# Mutating a minibinder against RimM

The target is ribosome maturation factor RimM from Pseudobdellovibrionaceae.

Target sequence: MSTTEPVKVGKIIDAHSLKGEVYFLSFAKDISWLEKGAELTLESFKVGGQKNYTITTFRPFKDGALIKFEGVNNRNQSEELKGAIVYVPDENFVSEPGDTIYLREVLNFEVVDEDGKSLGKVKEFNSNSIQDLLVIYTGTFSYEVPFVDEFIVEIQFEKSTIVMNFPLDLMDINRVV

Starting binder: MKVTREEIYEYFDKLREYLDKGDKEKAEETFRIILELLREMRKRGDYEDFYYFLQIVAYFWKRLRQ

Every structure here is a computed model, and the binding outcomes are predicted from those models rather than measured.

## Trial 1: R32H+L35H+Y59R

With R32H+L35H+Y59R, predicted binding suffers badly. In the starting binder, helix 2 meets target D169 through a salt bridge from R32 and packing from L35, while Y59 on helix 3 only grazes target E150. Mostly neutral histidines may replace neither the charge nor the greasy contact, but the variant has no reliable placement to confirm this.

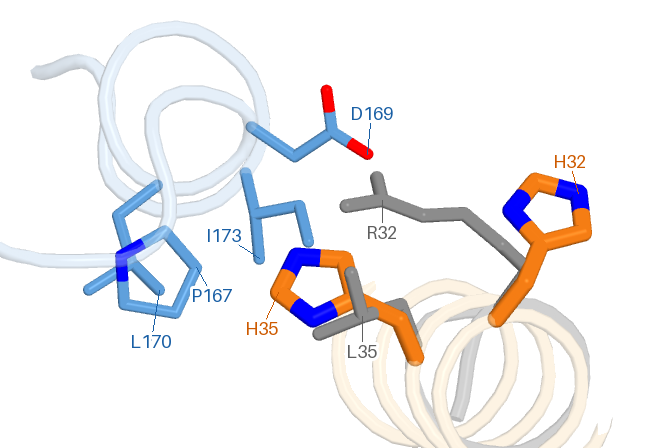
L35H and R32H near target P167, D169, L170 and I173, with old side chains gray, new ones orange and target residues blue. The close-ups each come from a single predicted structure, whose polar contacts are dashed; only those that persist from model to model count as bonds in the text.

## Trial 2: L38F+Y52E

Here L38F+Y52E is examined, and modelled binding is essentially unaffected. On helix 2, F38 reaches target I173, which L38 did not. Position 52 skims target I130 either way. The binder shifts, and its F50 loses contact with target I173 and N174, perhaps offsetting the gain.

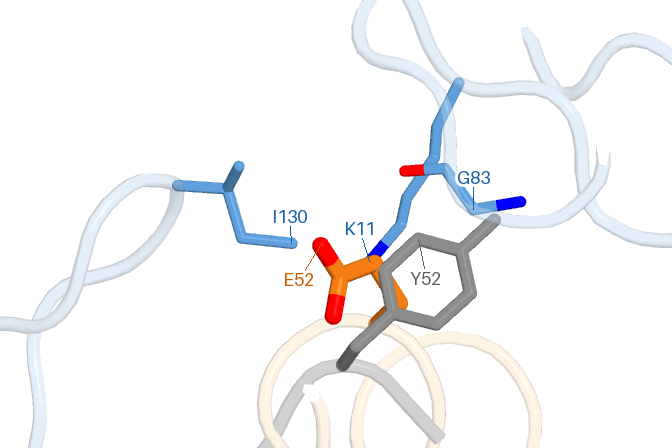
Y52E near target K11, G83 and I130, with the old binder laid onto the new pose.

## Trial 3: K62Y+R65I

The K62Y+R65I variant is predicted to bind about as well as the running best. Near the end of helix 3, tyrosine rests against target E150 as lysine did, and I65 sits closer against target N165 than arginine did. Neither positive charge seems essential.

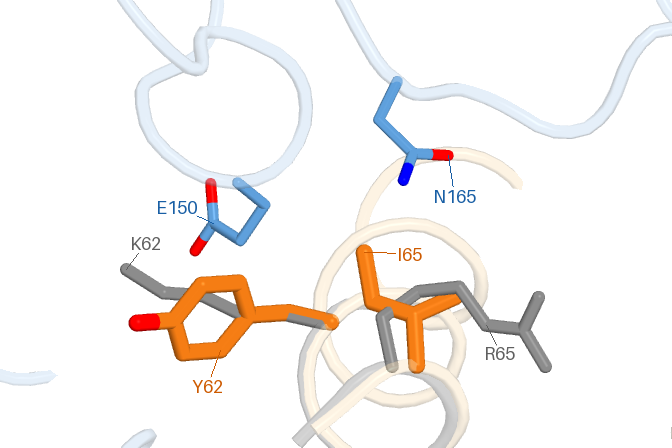
K62Y and R65I beside target E150 and N165, with the old binder laid onto the new pose.

## Trial 4: Y52E+Q55E+A58N

Should the binder carry Y52E+Q55E+A58N, its predicted affinity falls steeply. Y52 and Q55 lie lightly against the target's I130 loop, while A58 nestles against target E150 and F151. The variant finds no convincing pose. Y52E was tolerated earlier, so suspicion falls on the added charge at 55 or the polar amide at 58.

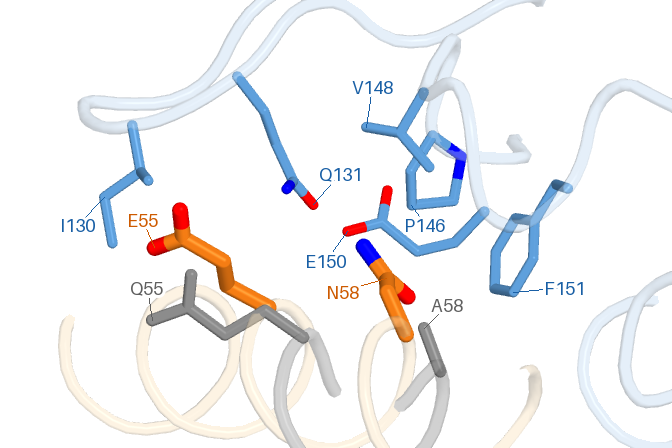
A58N and Q55E near target I130, Q131, V148, E150 and F151.

## Trial 5: Y51L+Y52A+W61L

Where Y51L+Y52A+W61L is made, computed affinity plunges. Y52 has little contact to lose, but Y51 packs against target N128 and L133 and hydrogen-bonds to E144 and N174. W61 covers target F151 and N165 through P167, hydrogen-bonding to N165. Leucine side chains cannot make those bonds, which may explain why the variant has no dependable placement.

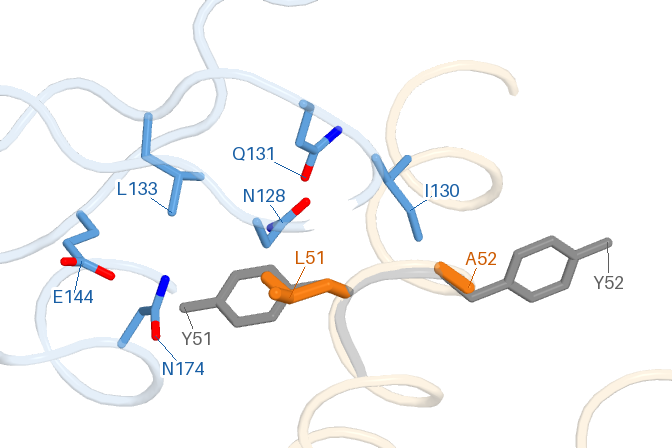
Y51L and Y52A near target N128, I130, L133, E144 and N174, with the variant laid onto the earlier pose.

## Trial 6: Q55A+A58P

On the matter of Q55A+A58P, predicted binding improves. A55 brushes target I130 and Q131 just as glutamine did. P58 keeps alanine's contacts with target E150 and F151 and adds V148.

Proline usually strains a helix, but its compact, nonpolar ring plausibly suits this patch. The binder also shifts, bringing its L35 onto target I173 and drawing its Y51 away from target N128 and N174. Neither mutation can take sole credit, and both enter the running best.

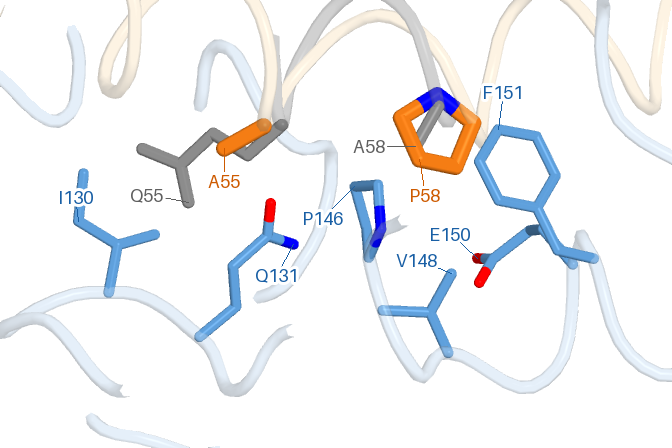
A58P and Q55A near target I130, Q131, V148, E150 and F151, with the old binder laid onto the new pose.

## Trial 7: Y47L+F50H+Y52E

Next comes Y47L+F50H+Y52E, which enhances modelled binding. On helix 3, F50 packed against target I173, whereas H50 hydrogen-bonds to target N174, a natural partner for a polar ring. Position 47 has no lasting contact either way, and E52 sits more loosely against target I130 than tyrosine did.

As the pose adjusts, binder Y51 gains a hydrogen bond to target N126, and binder R42 loses one to the backbone of target R175. The gains may outweigh the losses, though no mutation is tested alone. All three carry forward.

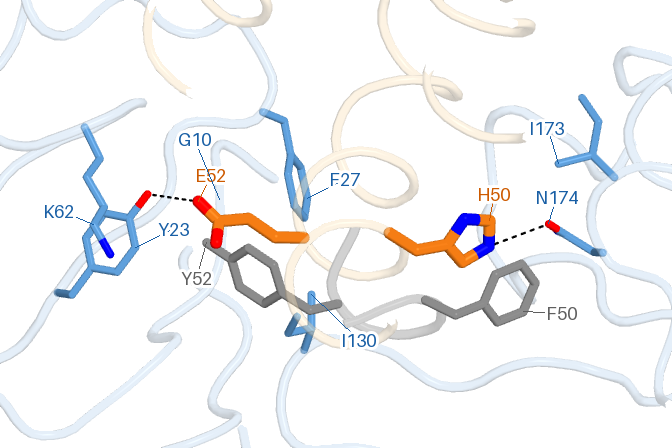
Y52E and F50H with target residues including I130, I173 and N174.

## Trial 8: L47Y+E52Y+P58A

The L47Y+E52Y+P58A variant is a weaker predicted binder than the running best. Y47 stays clear of the target and Y52 finds target I13, but A58 gives up target V148. Binder Y51 also loses its bond to target N126. This fits a useful role for proline, without isolating it.

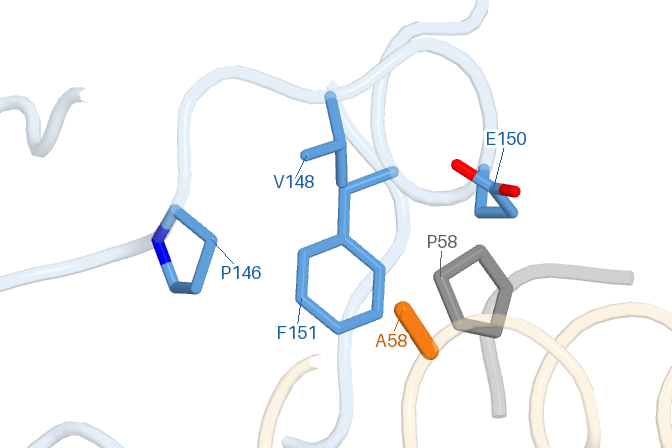
P58A beside target P146, V148, E150 and F151.

## Trial 9: D13W+R42D

Should the binder take on D13W+R42D, its affinity is expected to drop sharply. Position 13, on helix 1, stays off the target. R42, on helix 2, forms a salt bridge with target E144 and lies against N174, while D42 only grazes target D172 and I173. A negative charge among acidic neighbours is the likely problem. The binder shifts, and the bond from its H50 to target N174 breaks too.

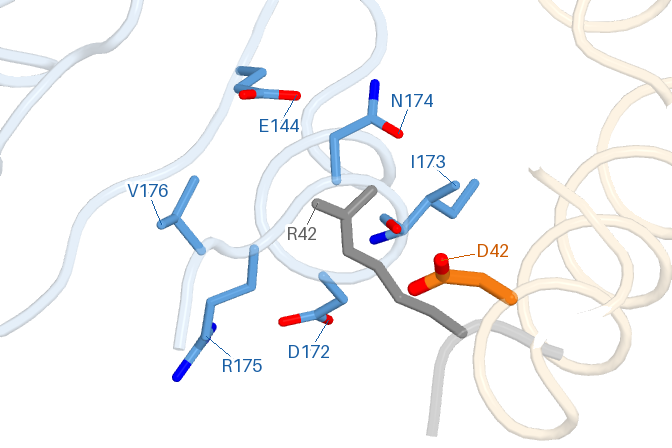
R42D near target E144, D172, I173 and N174.

## Trial 10: R5I+F12I+R16Q

With R5I+F12I+R16Q, modelled affinity tumbles. None of these helix 1 positions held the target before, and only Q16 now grazes it, at target F58. Yet the pose moves, and binder R42 loses target E144 and N174. Contacts at the mutated positions do not explain this; disturbed packing within the binder is one possibility.

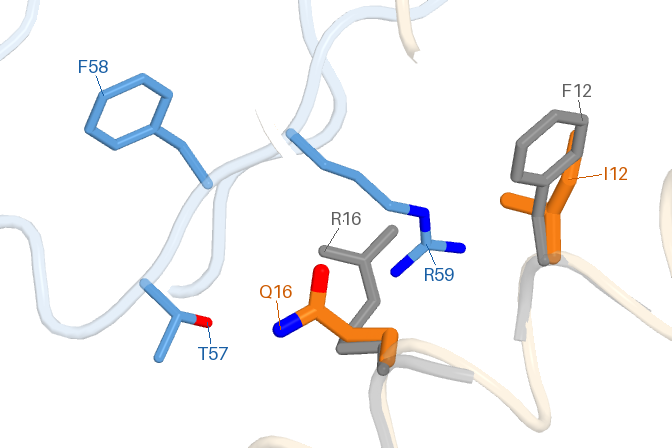
R16Q and F12I with target T57, F58 and R59, the old binder laid onto the new pose.

## Trial 11: E10I+E52I

As for E10I+E52I, predicted binding is largely unaffected. Position 10 remains away from the interface. I52 packs against target I130 where glutamate only skimmed it, but this hydrophobic pairing seems to add little, so the running best stands.

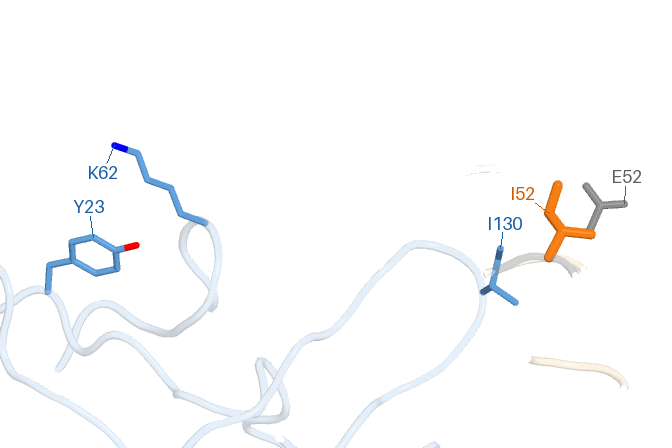
E52I near target Y23, K62 and I130.

## Trial 12: P58D+F60I

Here P58D+F60I is examined, and computed binding is greatly diminished. D58 hydrogen-bonds to target Q131 but sets a charge against target P146, V148 and F151, which probably costs more than the bond repays. Binder Y51 again loses target N126. Neither residue at 60 holds the target, though an effect on the binder's fold remains possible.

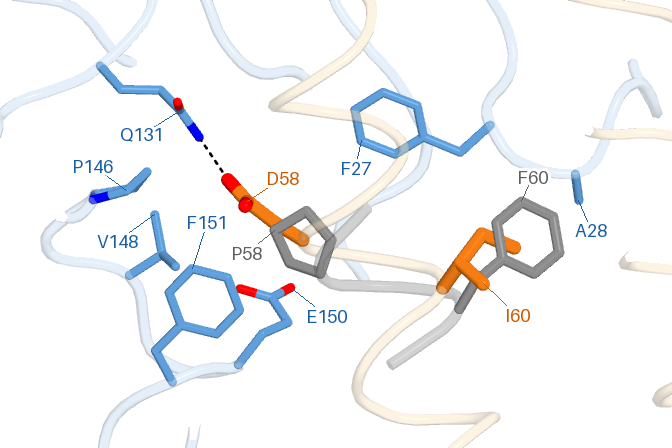
P58D and F60I with target Q131, P146, V148, E150 and F151.

## Trial 13: L38I+W61V

The L38I+W61V variant is predicted to bind far more weakly than the running best. Position 38 brushes target I173 either way. V61 still reaches target F151 and P167, but loses F166 and tryptophan's hydrogen bonds to N165. Binder L54 also leaves target L170. As in trial 5, a smaller aliphatic side chain seems a poor substitute for the broad indole ring.

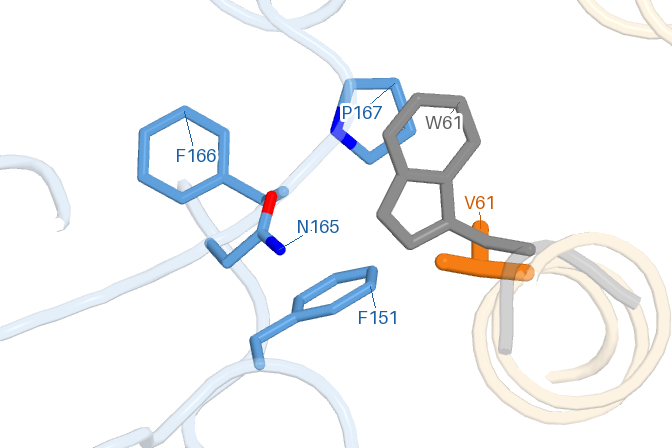
W61V beside target F151, N165, F166 and P167.

## Trial 14: E10Q+K62S

Should the binder carry E10Q+K62S, its predicted affinity holds roughly steady. Position 10 is still out of contact, and S62 touches target E150 as lysine did. With tyrosine also tolerated, position 62 looks undemanding. The running best is unchanged.

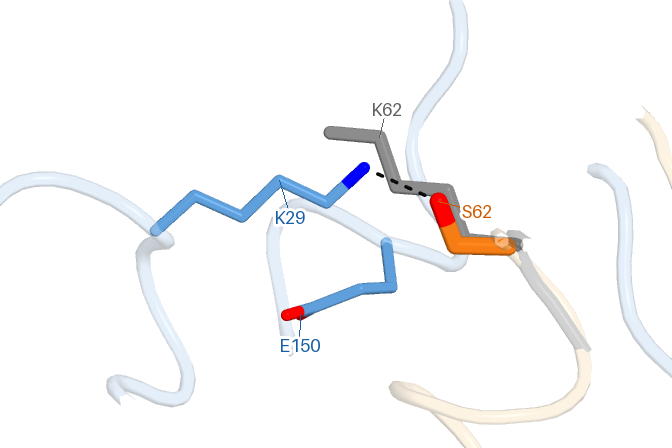
K62S with target K29 and E150, the old binder laid onto the new pose.

## Trial 15: E48F+L54I

Where E48F+L54I is made, modelled affinity declines. Position 48 makes no lasting contact. L54, on helix 3, packs against target P146 and L170, which I54 only grazes, and binder Y51 loses target N126, L133 and E144. Isoleucine branches closer to the backbone and may fit this spot less well.

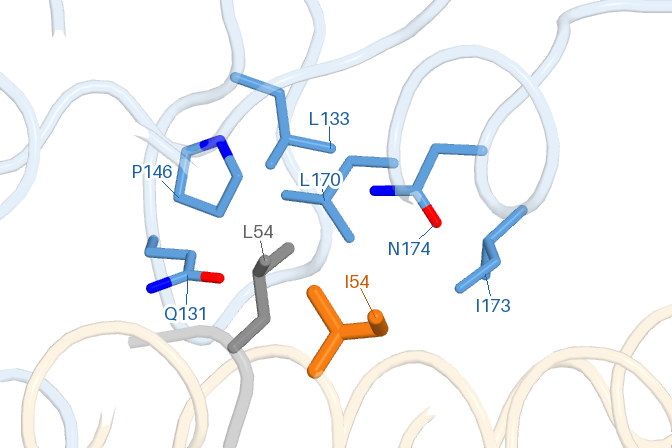
L54I near target Q131, L133, P146 and L170.

## The final design

The overall best comes from trial 7 and carries Y47L+F50H+Y52E+Q55A+A58P. It is predicted to bind far better than the starting design, with a confidently modelled interface.

Final binder: MKVTREEIYEYFDKLREYLDKGDKEKAEETFRIILELLREMRKRGDLEDHYEFLAIVPYFWKRLRQ

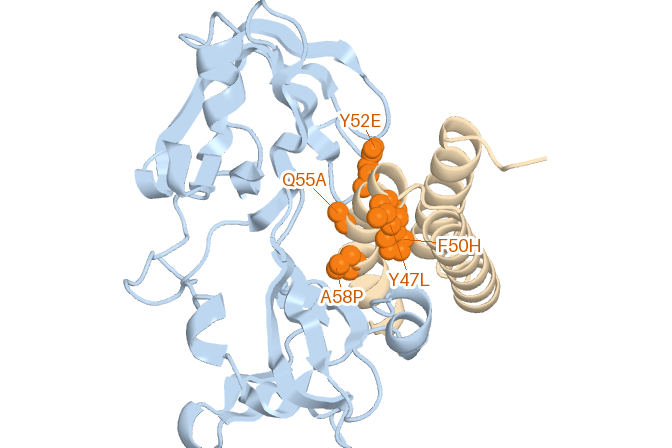
The final complex, with the target pale blue, the binder pale orange and side chains that differ from the start as orange spheres.

## What RimM wants from a binder

On helix 3, the predictions favor tryptophan at 61, covering target F151 and N165 through P167, and a compact nonpolar residue at 58, with proline reaching target V148. They also favor L54 against target P146 and L170, and polar rings at 50 and 51: histidine for target N174, and tyrosine for target N126 and E144.

On helix 2, the preferred design pairs R39 and R42 with the target's acidic D172 and E144, while F31 and L35 supply nonpolar packing against target P167 and I173. Positions 10, 52, 62 and 65 appear flexible.

The models argue against acids at 42 or 58, shrinking W61, isoleucine at 54, and assuming helix 1 is safe to change. Because mutations always came in groups, each preference remains an inference.